User: The target is the C-terminal domain-containing protein of the GreA/GreB transcription elongation factor family from Bacteroidaceae, with the sequence: MKTYNPQYINSAAWFNKSMTFLDYGRIIYLIQDNLGNATVSPDILHNLYLLASVSRKYFSHEVPYNIVTMNSEVILKFDDSQEQKIRIVYPEDIKTPQDKSLYSPIGSACLGATEGSYIYFDDGSGGSRRALIKKLVFQPEKEKLFYL

The starting binder, 68 residues long, is: MEEELRKLFKKIFPEYSEEFDKAWDKMSEEKKQKVFILGKDLIELFKKYPDEEEIQYIAEFFLKKILK

The predicted pose of the binder on its target:
């Protein structure tokens, strides 16, 4: 009741988000391309626009190596100690079950977050889940793989 | 607001000016509004960093998708 902290109230996590200019530009286009698309929820697009707007922008060659960027791979650790490896991708790039679309709650929550921080996302059943970004296994920019 | 966007694109990317006008004139009013709302922030970015390779890549990406 008075001590419970709902996940969406933790909006300070958005103020601590970071993004490359490349990802920003692609996400802005993606939002524009999908306005009016019945298969993409307006709420998803709105949240992506807010994320893109509030995130601190870096050139890809200057983004800190502990920031989850598009095409990054992370190991998540959940409260039950289960771990999951995922890759954050644009929707057209999904190839394997480990790929989580930017449209997914878990994908959008990971994007822009820092290794070692918690992310919060809707579990699809009216509740929310928390996961630790345990390890940023692959960041394209750290490996100098720009413009993927 | 649309005219401001068109003027800005033409100023930043004179080599795409004719293609932009042609594509813009074919767009529905709904699409024009979408491009204006979301393109505004990108145009300010292009103005601020006109010589940055990454910014030019984003600008060309956006224009090619618009012109498609």
């Amino acid at each position: 009741m008075k001590t419970y902290n709902p996940q969406y109230i933790n909006s300070a996590a958005w103020f601590n988000k970071s993004m490359t200019f490349l990802d920003y530009g692609r996400i802005i286009y993606l939002i524009q391309d999908n306005l009016g698309n019945a298969t993409v929820s307006p709420d998803i697009l709105h949240n992506l626009y807010l994320l893109a707007s509030v995130s601190r922008k870096y050139f890809s060659h200057e983004v800190p190596y502990n920031i989850v960027t598009m095409n990054s791979e992370v190991i998540l650790k959940f409260d039950d100690s289960q771990e999951q490896k995922i890759r954050i991708v644009y929707p057209e790039d999904i190839k394997t079950p480990q790929d989580k679309s930017l449209y997914s709650p878990i994908g959008s929550a990971c994007l822009g977050a820092t290794e070692g921080s918690y992310i919060y996302f809707d579990d699809g059943s009216g509740g929310s889940r928390r996961a630790l970004i345990k390890k940023l296994v692959f960041q394209p920019e750290k490996e100098k793989l720009f413009y993927l | 607001m649309e005219e401001e966007l068109r003027k800005l694109f033409k100023k930043i990317f004179p080599e795409y000016s004719e293609e932009f006008d042609k594509a813009w004139d074919k767009m529905s009013e709904e699409k024009k509004q979408k491009v204006f709302i979301l393109g505004k922030d990108l145009i300010e970015l292009f103005k601020k960093y006109p010589d940055e390779e990454e910014i030019q890549y984003i600008a060309e990406f956006f224009l090619k998708k618009i012109l498609k």

Where do they meet?

Expert: The binder's third and fourth helices lie against a target helix bearing Phe21, Leu22, Tyr24, Ile28, Tyr29 and Gln32, and reach the target's Tyr49, Phe59, Ser60 and Tyr147. All structures and outcomes here are computed predictions, with no binding measured.

User: The first round changes the binder's leucine 38 to phenylalanine, tyrosine 57 to isoleucine and phenylalanine 61 to glutamine. The originals touch, respectively, the target's Ile28 and Gln32, Leu22 and Tyr147, and Arg26 and Tyr29. Is predicted binding up, down or flat?

Expert: Down. Phe38 keeps its partners, but Ile57 loses the target's Leu22, and Gln61 only grazes the target. Thinner hydrophobic packing may be responsible, so the starting design stays.

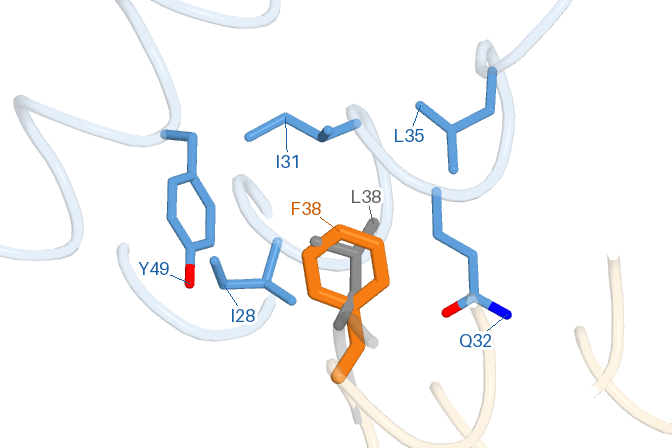
Leucine 38 to phenylalanine near the target's Ile28 and Gln32, with the old side chain gray, the new one orange and target residues blue. Here and below, any dashes link polar atoms that lie close in one sampled model; some don't hold up in repeat predictions, and the text doesn't count them.

User: Next come isoleucine 58 to glycine and lysine 65 to glutamate. Ile58 rests on the target's Phe21 and Leu22, Lys65 on its Tyr29. Is modelled binding unchanged?

Expert: No, it falls steeply, and no reliable complex emerges. Glycine removes a hydrophobic side chain and tends to destabilize helices, while glutamate may repel the target's Asp33.

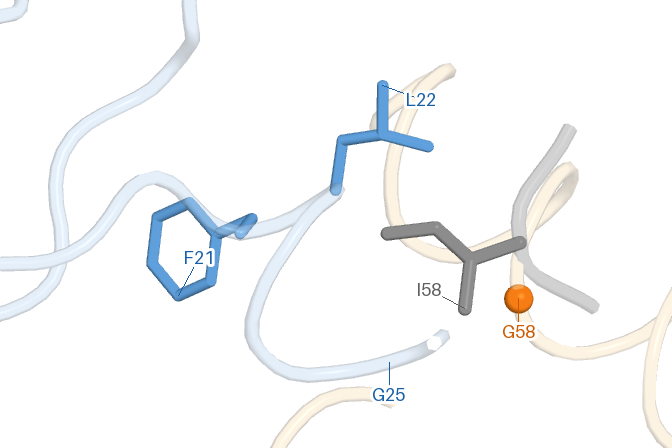
Isoleucine 58 to glycine, overlaid on the earlier pose, near the target's Phe21 and Leu22.

User: Take leucine 38 to asparagine, tyrosine 49 to leucine and glutamate 53 to asparagine. Leu38 meets the target's Ile28 and Gln32, the binder's Tyr49 meets its Phe21 and Phe59, and Glu53 brushes its Tyr147. Is the variant predicted to hold on more tightly?

Expert: Seemingly not; its predicted grip loosens greatly, with no dependable placement. Polar asparagine probably suits the target's Ile28 poorly, and leucine gives up an aromatic contact.

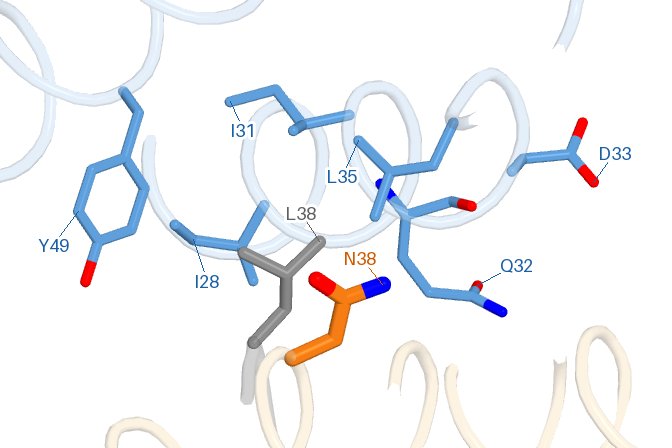
Leucine 38 to asparagine, overlaid on the earlier pose, near the target's Ile28 and Gln32.

User: Glu53 skims the target's Tyr147, and Phe61 lies on its Arg26 and Tyr29. What do glutamate 53 to lysine and phenylalanine 61 to methionine do to predicted affinity?

Expert: They raise it, and both carry forward. Each keeps its predecessor's contacts, while the binder's Ile58, Phe62 and Lys65 gain contacts with the target's Gly25, Ile28 and Gln32, respectively. Flexible methionine may let the helix settle closer, though neither substitution is tested alone.

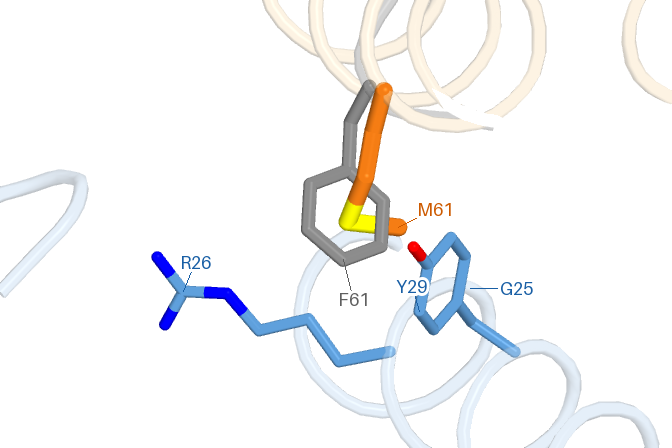
Phenylalanine 61 to methionine beside the target's Gly25, Arg26 and Tyr29.

User: Glu52 touches the target's Phe59, and Glu54 hydrogen-bonds to its Ser60 and Leu22 backbone. Are glutamate 52 to valine and glutamate 54 to asparagine likely to hurt?

Expert: Yes, badly, in the prediction. The binder docks differently, and neither new residue keeps a stable contact. Asparagine is shorter and uncharged, so it probably cannot reproduce Glu54's hydrogen bonds.

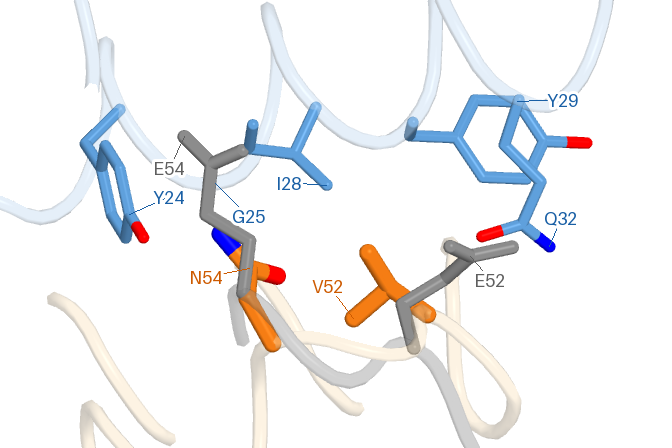
Glutamate 54 to asparagine and glutamate 52 to valine, with the old binder overlaid on the new pose, near the target's Tyr24, Ile28 and Tyr29.

User: Now leucine 42 to isoleucine and lysine 65 to arginine. Leu42 contacts the target's Tyr24 and Ile28; Lys65 contacts its Tyr29 and Gln32 and forms a salt bridge with its Asp33. Is binding predicted to be weaker than in the best design so far?

Expert: No, much better binding is predicted, and both are kept. Ile42 retains the target's Ile28. Arg65 preserves the salt bridge and lies against the target's Tyr29, Gln32 and Asp33, while the binder's Phe62 gains a backbone hydrogen bond to Gln32. Arginine's broad tip may help, but the credit could be shared.

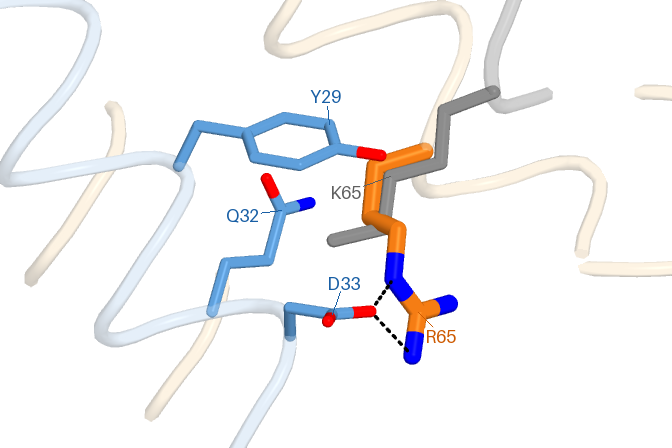
Lysine 65 to arginine among the target's Tyr29, Gln32 and Asp33.

User: Asp41 now only grazes the target's Tyr24, and Glu52 rests on its Phe59. With aspartate 41 to glutamate and glutamate 52 to serine, is computed binding up, down or flat?

Expert: Sharply down. Glu41 hydrogen-bonds to the target's Tyr24 and Ser52 keeps its Phe59, but the binder's Leu38 and Ile42 lose hydrophobic contacts. The new bond may come at the expense of helix packing.

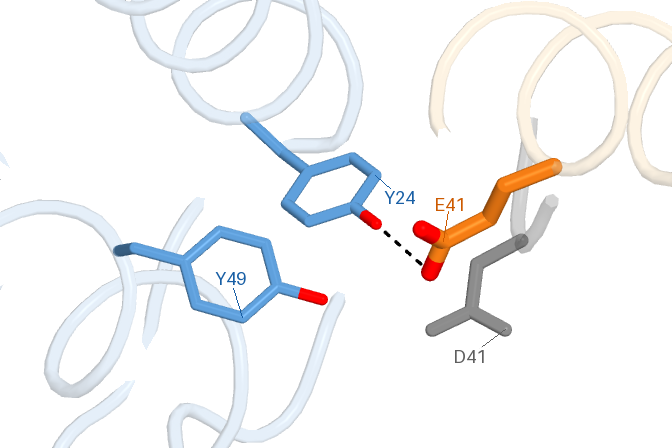
Aspartate 41 to glutamate near the target's Tyr24 and Tyr49.

User: Glu18 has no lasting target contact, while Tyr57 meets the target's Leu22 and Tyr147. Do glutamate 18 to lysine and tyrosine 57 to aspartate leave predicted binding unchanged?

Expert: Yes, roughly, and neither is adopted. Lys18 stays clear. Asp57 loses the target's Leu22 but hydrogen-bonds to its Tyr147, which may compensate.

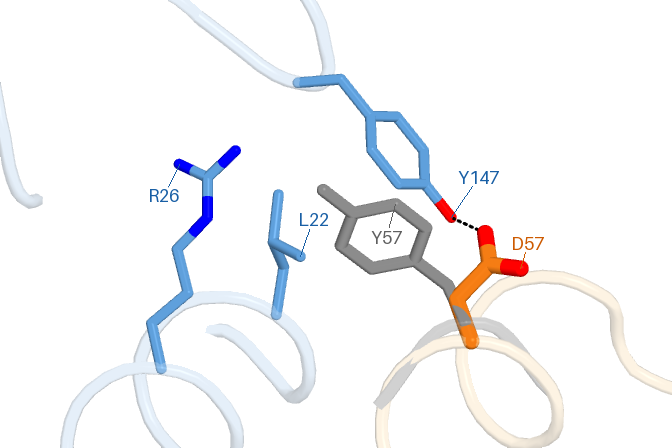
Tyrosine 57 to aspartate near the target's Leu22, Arg26 and Tyr147.

User: Consider isoleucine 37 to valine and arginine 65 to tyrosine. Ile37 brushes the target's Tyr49, and Arg65 spans its Tyr29, Gln32 and Asp33. Is the predicted hold tighter?

Expert: Seemingly not; the modelled grip is far looser. Val37 loses touch. Tyr65 keeps those neighbors without the salt bridge, and the binder's Phe62 loses its backbone hydrogen bond. A rigid ring may fit this polar patch poorly.

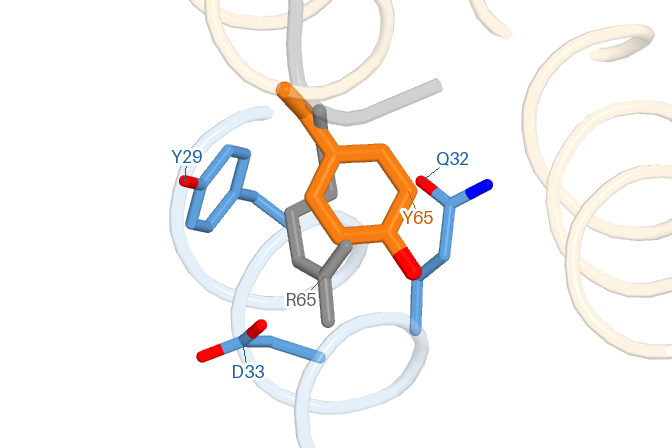
Arginine 65 to tyrosine beside the target's Tyr29, Gln32 and Asp33.

User: Arg6 lies off the interface, Lys53 skims the target's Tyr147, and Arg65 pairs with its Asp33. What do arginine 6 to glutamate, lysine 53 to glutamate and arginine 65 to lysine do to expected affinity?

Expert: They reduce it greatly. Positions 6 and 53 remain peripheral. Lys65 keeps the salt bridge but no longer rests on the target's Gln32, and the binder's Phe62 again loses its backbone bond. The salt bridge alone appears insufficient, although the added negative charge could also matter.

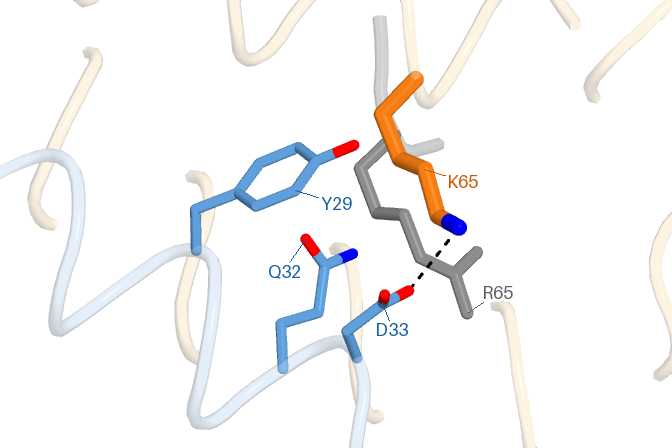
Arginine 65 to lysine beside the target's Tyr29, Gln32 and Asp33.

User: Glu54 hydrogen-bonds to the target's Leu22 and Ser60, and Phe62 sits on its Ile28 and Gln32. Are glutamate 54 to tyrosine and phenylalanine 62 to tyrosine likely to hurt?

Expert: Yes, a large loss is predicted. The binder shifts, putting Tyr54 on the target's Gly25, Ile28 and Tyr29, and Tyr62 on its Phe59. This suggests that Glu54 helps set the orientation.

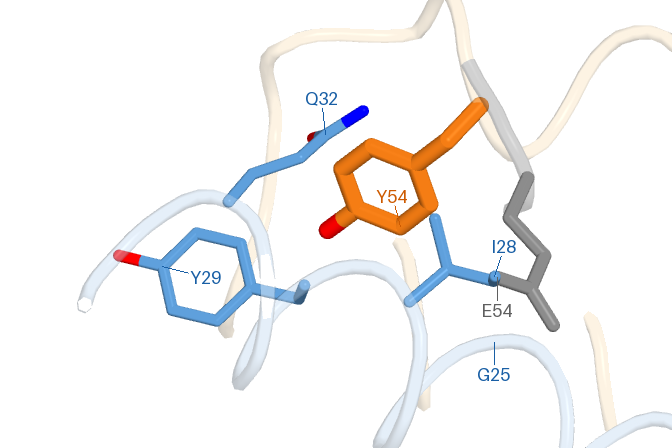
Glutamate 54 to tyrosine, with the old binder overlaid on the new pose, near the target's Gly25, Ile28 and Tyr29.

User: Next are aspartate 41 to tyrosine, leucine 45 to valine and glutamate 54 to valine. Asp41 grazes the target's Tyr24, Leu45 covers its Phe21 and Tyr24, and Glu54 bonds to its Leu22 and Ser60. Is this variant expected to bind less well?

Expert: Yes, binding is predicted to be far weaker, with no trustworthy pose. Valine's side chain cannot hydrogen-bond at 54 and may be too short at 45.

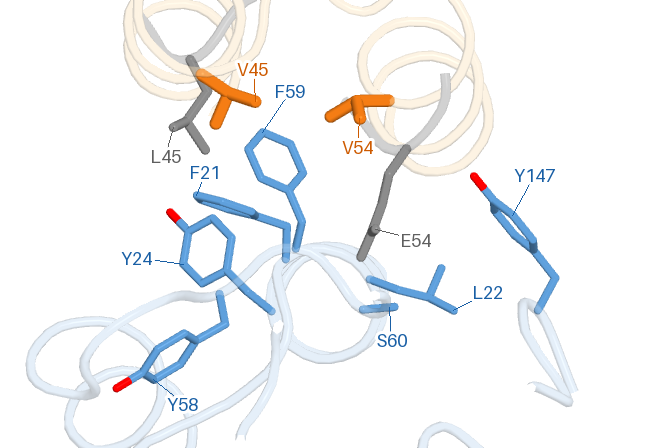
Glutamate 54 to valine and leucine 45 to valine, overlaid on the earlier pose, near the target's Phe21, Tyr24 and Ser60.

User: Take leucine 38 to valine, leucine 45 to lysine and methionine 61 to phenylalanine. Leu38 nestles among the target's Ile28, Ile31, Gln32, Leu35 and Tyr49, Leu45 meets its Phe21 and Tyr24, and Met61 its Arg26 and Tyr29. Up, down or flat?

Expert: Far down in the prediction, without a convincing complex. Valine probably underfills its pocket, and lysine brings charge to a hydrophobic patch.

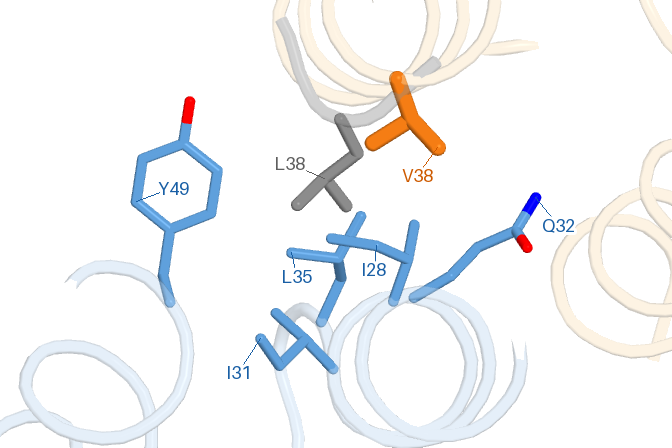
Leucine 38 to valine, overlaid on the earlier pose, near the target's Ile28, Ile31 and Leu35.

User: Glu54 bonds to the target's Leu22 and Ser60, and Met61 lies on its Arg26 and Tyr29. Do glutamate 54 to tyrosine and methionine 61 to tryptophan leave modelled binding unchanged?

Expert: No, it drops heavily, and the placement is uncertain. Losing Glu54's hydrogen bonds is again a plausible cause, so tryptophan cannot be judged separately.

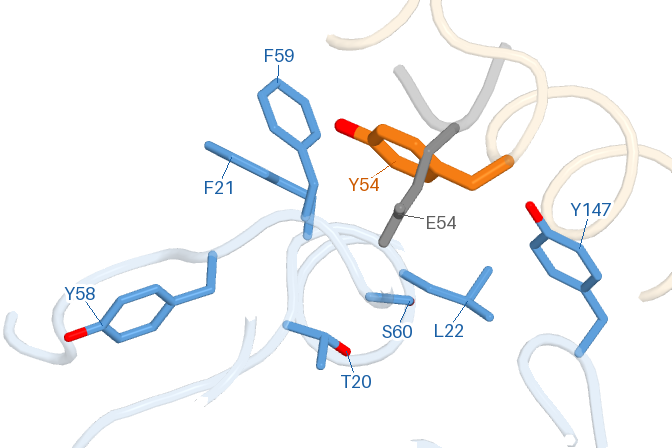
Glutamate 54 to tyrosine near the target's Leu22, Phe59 and Ser60.

User: Leu45 touches the target's Phe21 and Tyr24, and Phe62 its Ile28 and Gln32. With leucine 45 to phenylalanine and phenylalanine 62 to glutamine, is the binder expected to hold more tightly?

Expert: Seemingly not; its predicted hold weakens greatly. Phe45 keeps both partners and adds the target's Lys57. Gln62 hydrogen-bonds to the target's Gln32, but both it and the binder's Leu38 lose the target's Ile28. Uncovering that hydrophobic residue is the likelier problem.

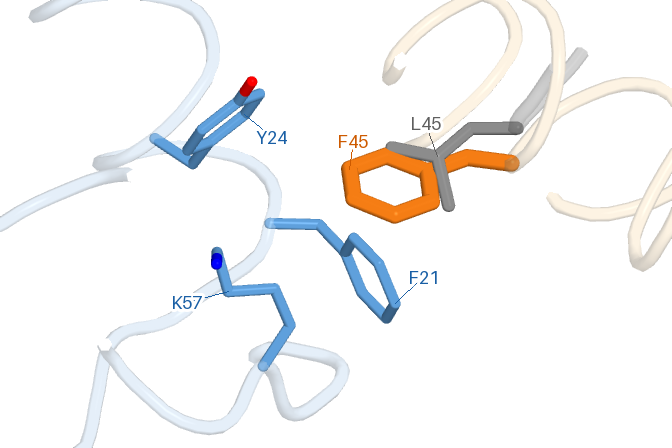
Leucine 45 to phenylalanine beside the target's Phe21, Tyr24 and Lys57.

User: Now leucine 45 to phenylalanine, tyrosine 49 to phenylalanine and arginine 65 to glutamine. The originals meet, respectively, the target's Phe21 and Tyr24, Phe59, and Tyr29, Gln32 and Asp33. What happens to predicted affinity?

Expert: It rises, and all three carry forward. Phe45 again adds the target's Lys57, and Phe49 keeps its Phe59. Gln65 stays on the target's Tyr29 and Gln32, while the binder's Lys68 takes over the salt bridge to Asp33. Fuller aromatic packing may help, and this result points to Gln62 as the previous round's liability.

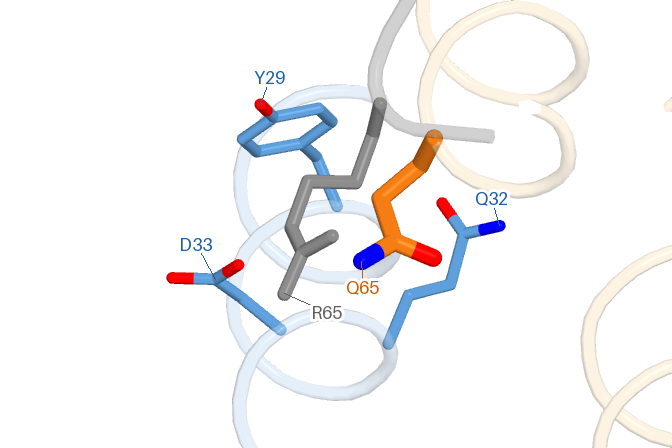
Arginine 65 to glutamine beside the target's Tyr29, Gln32 and Asp33.

User: Lys40 makes no lasting contact, while Phe45 covers the target's Phe21, Tyr24 and Lys57. Are lysine 40 to leucine and phenylalanine 45 to isoleucine likely to hurt?

Expert: Yes, severely, according to the prediction. Leu40 stays clear, Ile45 misses the target's Lys57, and the binder's Lys31, Ile37 and Ile42 each lose a contact. The smaller, branched side chain at 45 probably fills the space less well.

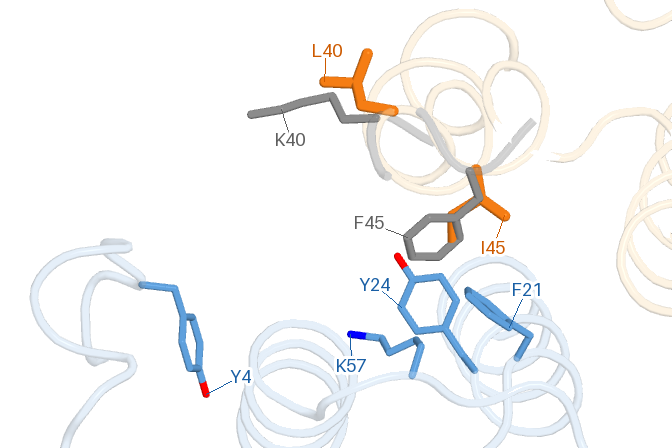
Phenylalanine 45 to isoleucine and lysine 40 to leucine near the target's Phe21, Tyr24 and Lys57.

User: Leu8 is away from the interface, and Gln65 rests on the target's Tyr29 and Gln32. Would leucine 8 to alanine and glutamine 65 to arginine be expected to weaken binding?

Expert: No, comparable binding is predicted, and the best design so far stays. Ala8 remains out of contact. Arg65 regains the salt bridge to the target's Asp33 as the binder's Lys68 loses it, apparently an even trade.

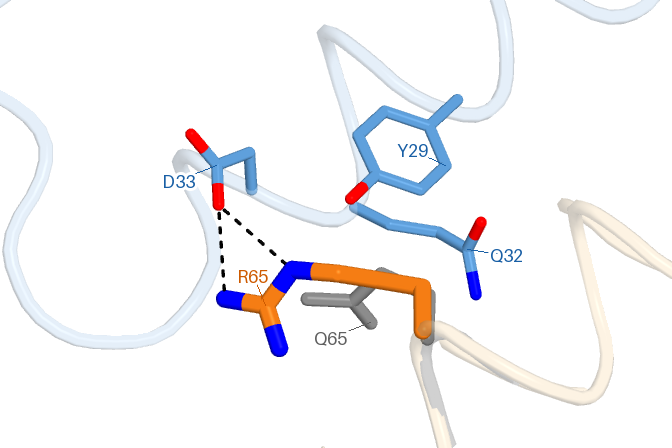
Glutamine 65 to arginine beside the target's Tyr29, Gln32 and Asp33.

User: Which design is best overall?

Expert: The one that adds Ile42, Phe45, Phe49, Lys53, Met61 and Gln65 to the starting binder. It is predicted to bind far better, with a confidently modelled interface. Its sequence is: MEEELRKLFKKIFPEYSEEFDKAWDKMSEEKKQKVFILGKDIIEFFKKFPDEKEIQYIAEMFLKQILK

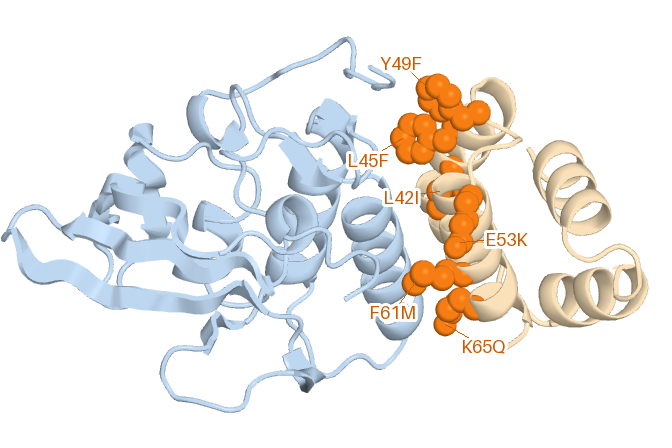
The whole final complex, with the target pale blue, the binder pale orange and side chains that differ from the start as orange spheres.

User: What does this target want from a binder?

Expert: The predictions favor a continuous hydrophobic face: the binder's Leu38, Ile42 and Phe62 around the target's Ile28, and its Phe45, Phe49, Ile55 and Ile58 over the target's Phe21, Tyr24 and Phe59. They favor the binder's Glu54, hydrogen-bonded to the target's Ser60 and Leu22 backbone, since every variant replacing it fares far worse.

Flexible methionine appears to suit binder position 61. Arginine or glutamine suits 65, lying across the target's Tyr29 and Gln32, with a positive charge from 65 or 68 meeting its Asp33. Position 57 tolerates aspartate as well as tyrosine.

The predictions disfavor small or polar residues at binder positions 38, 45, 58 and 62, glutamate or tyrosine at 65, and hydrogen bonds gained at the cost of packing. Because substitutions always come in groups, these preferences remain inferences.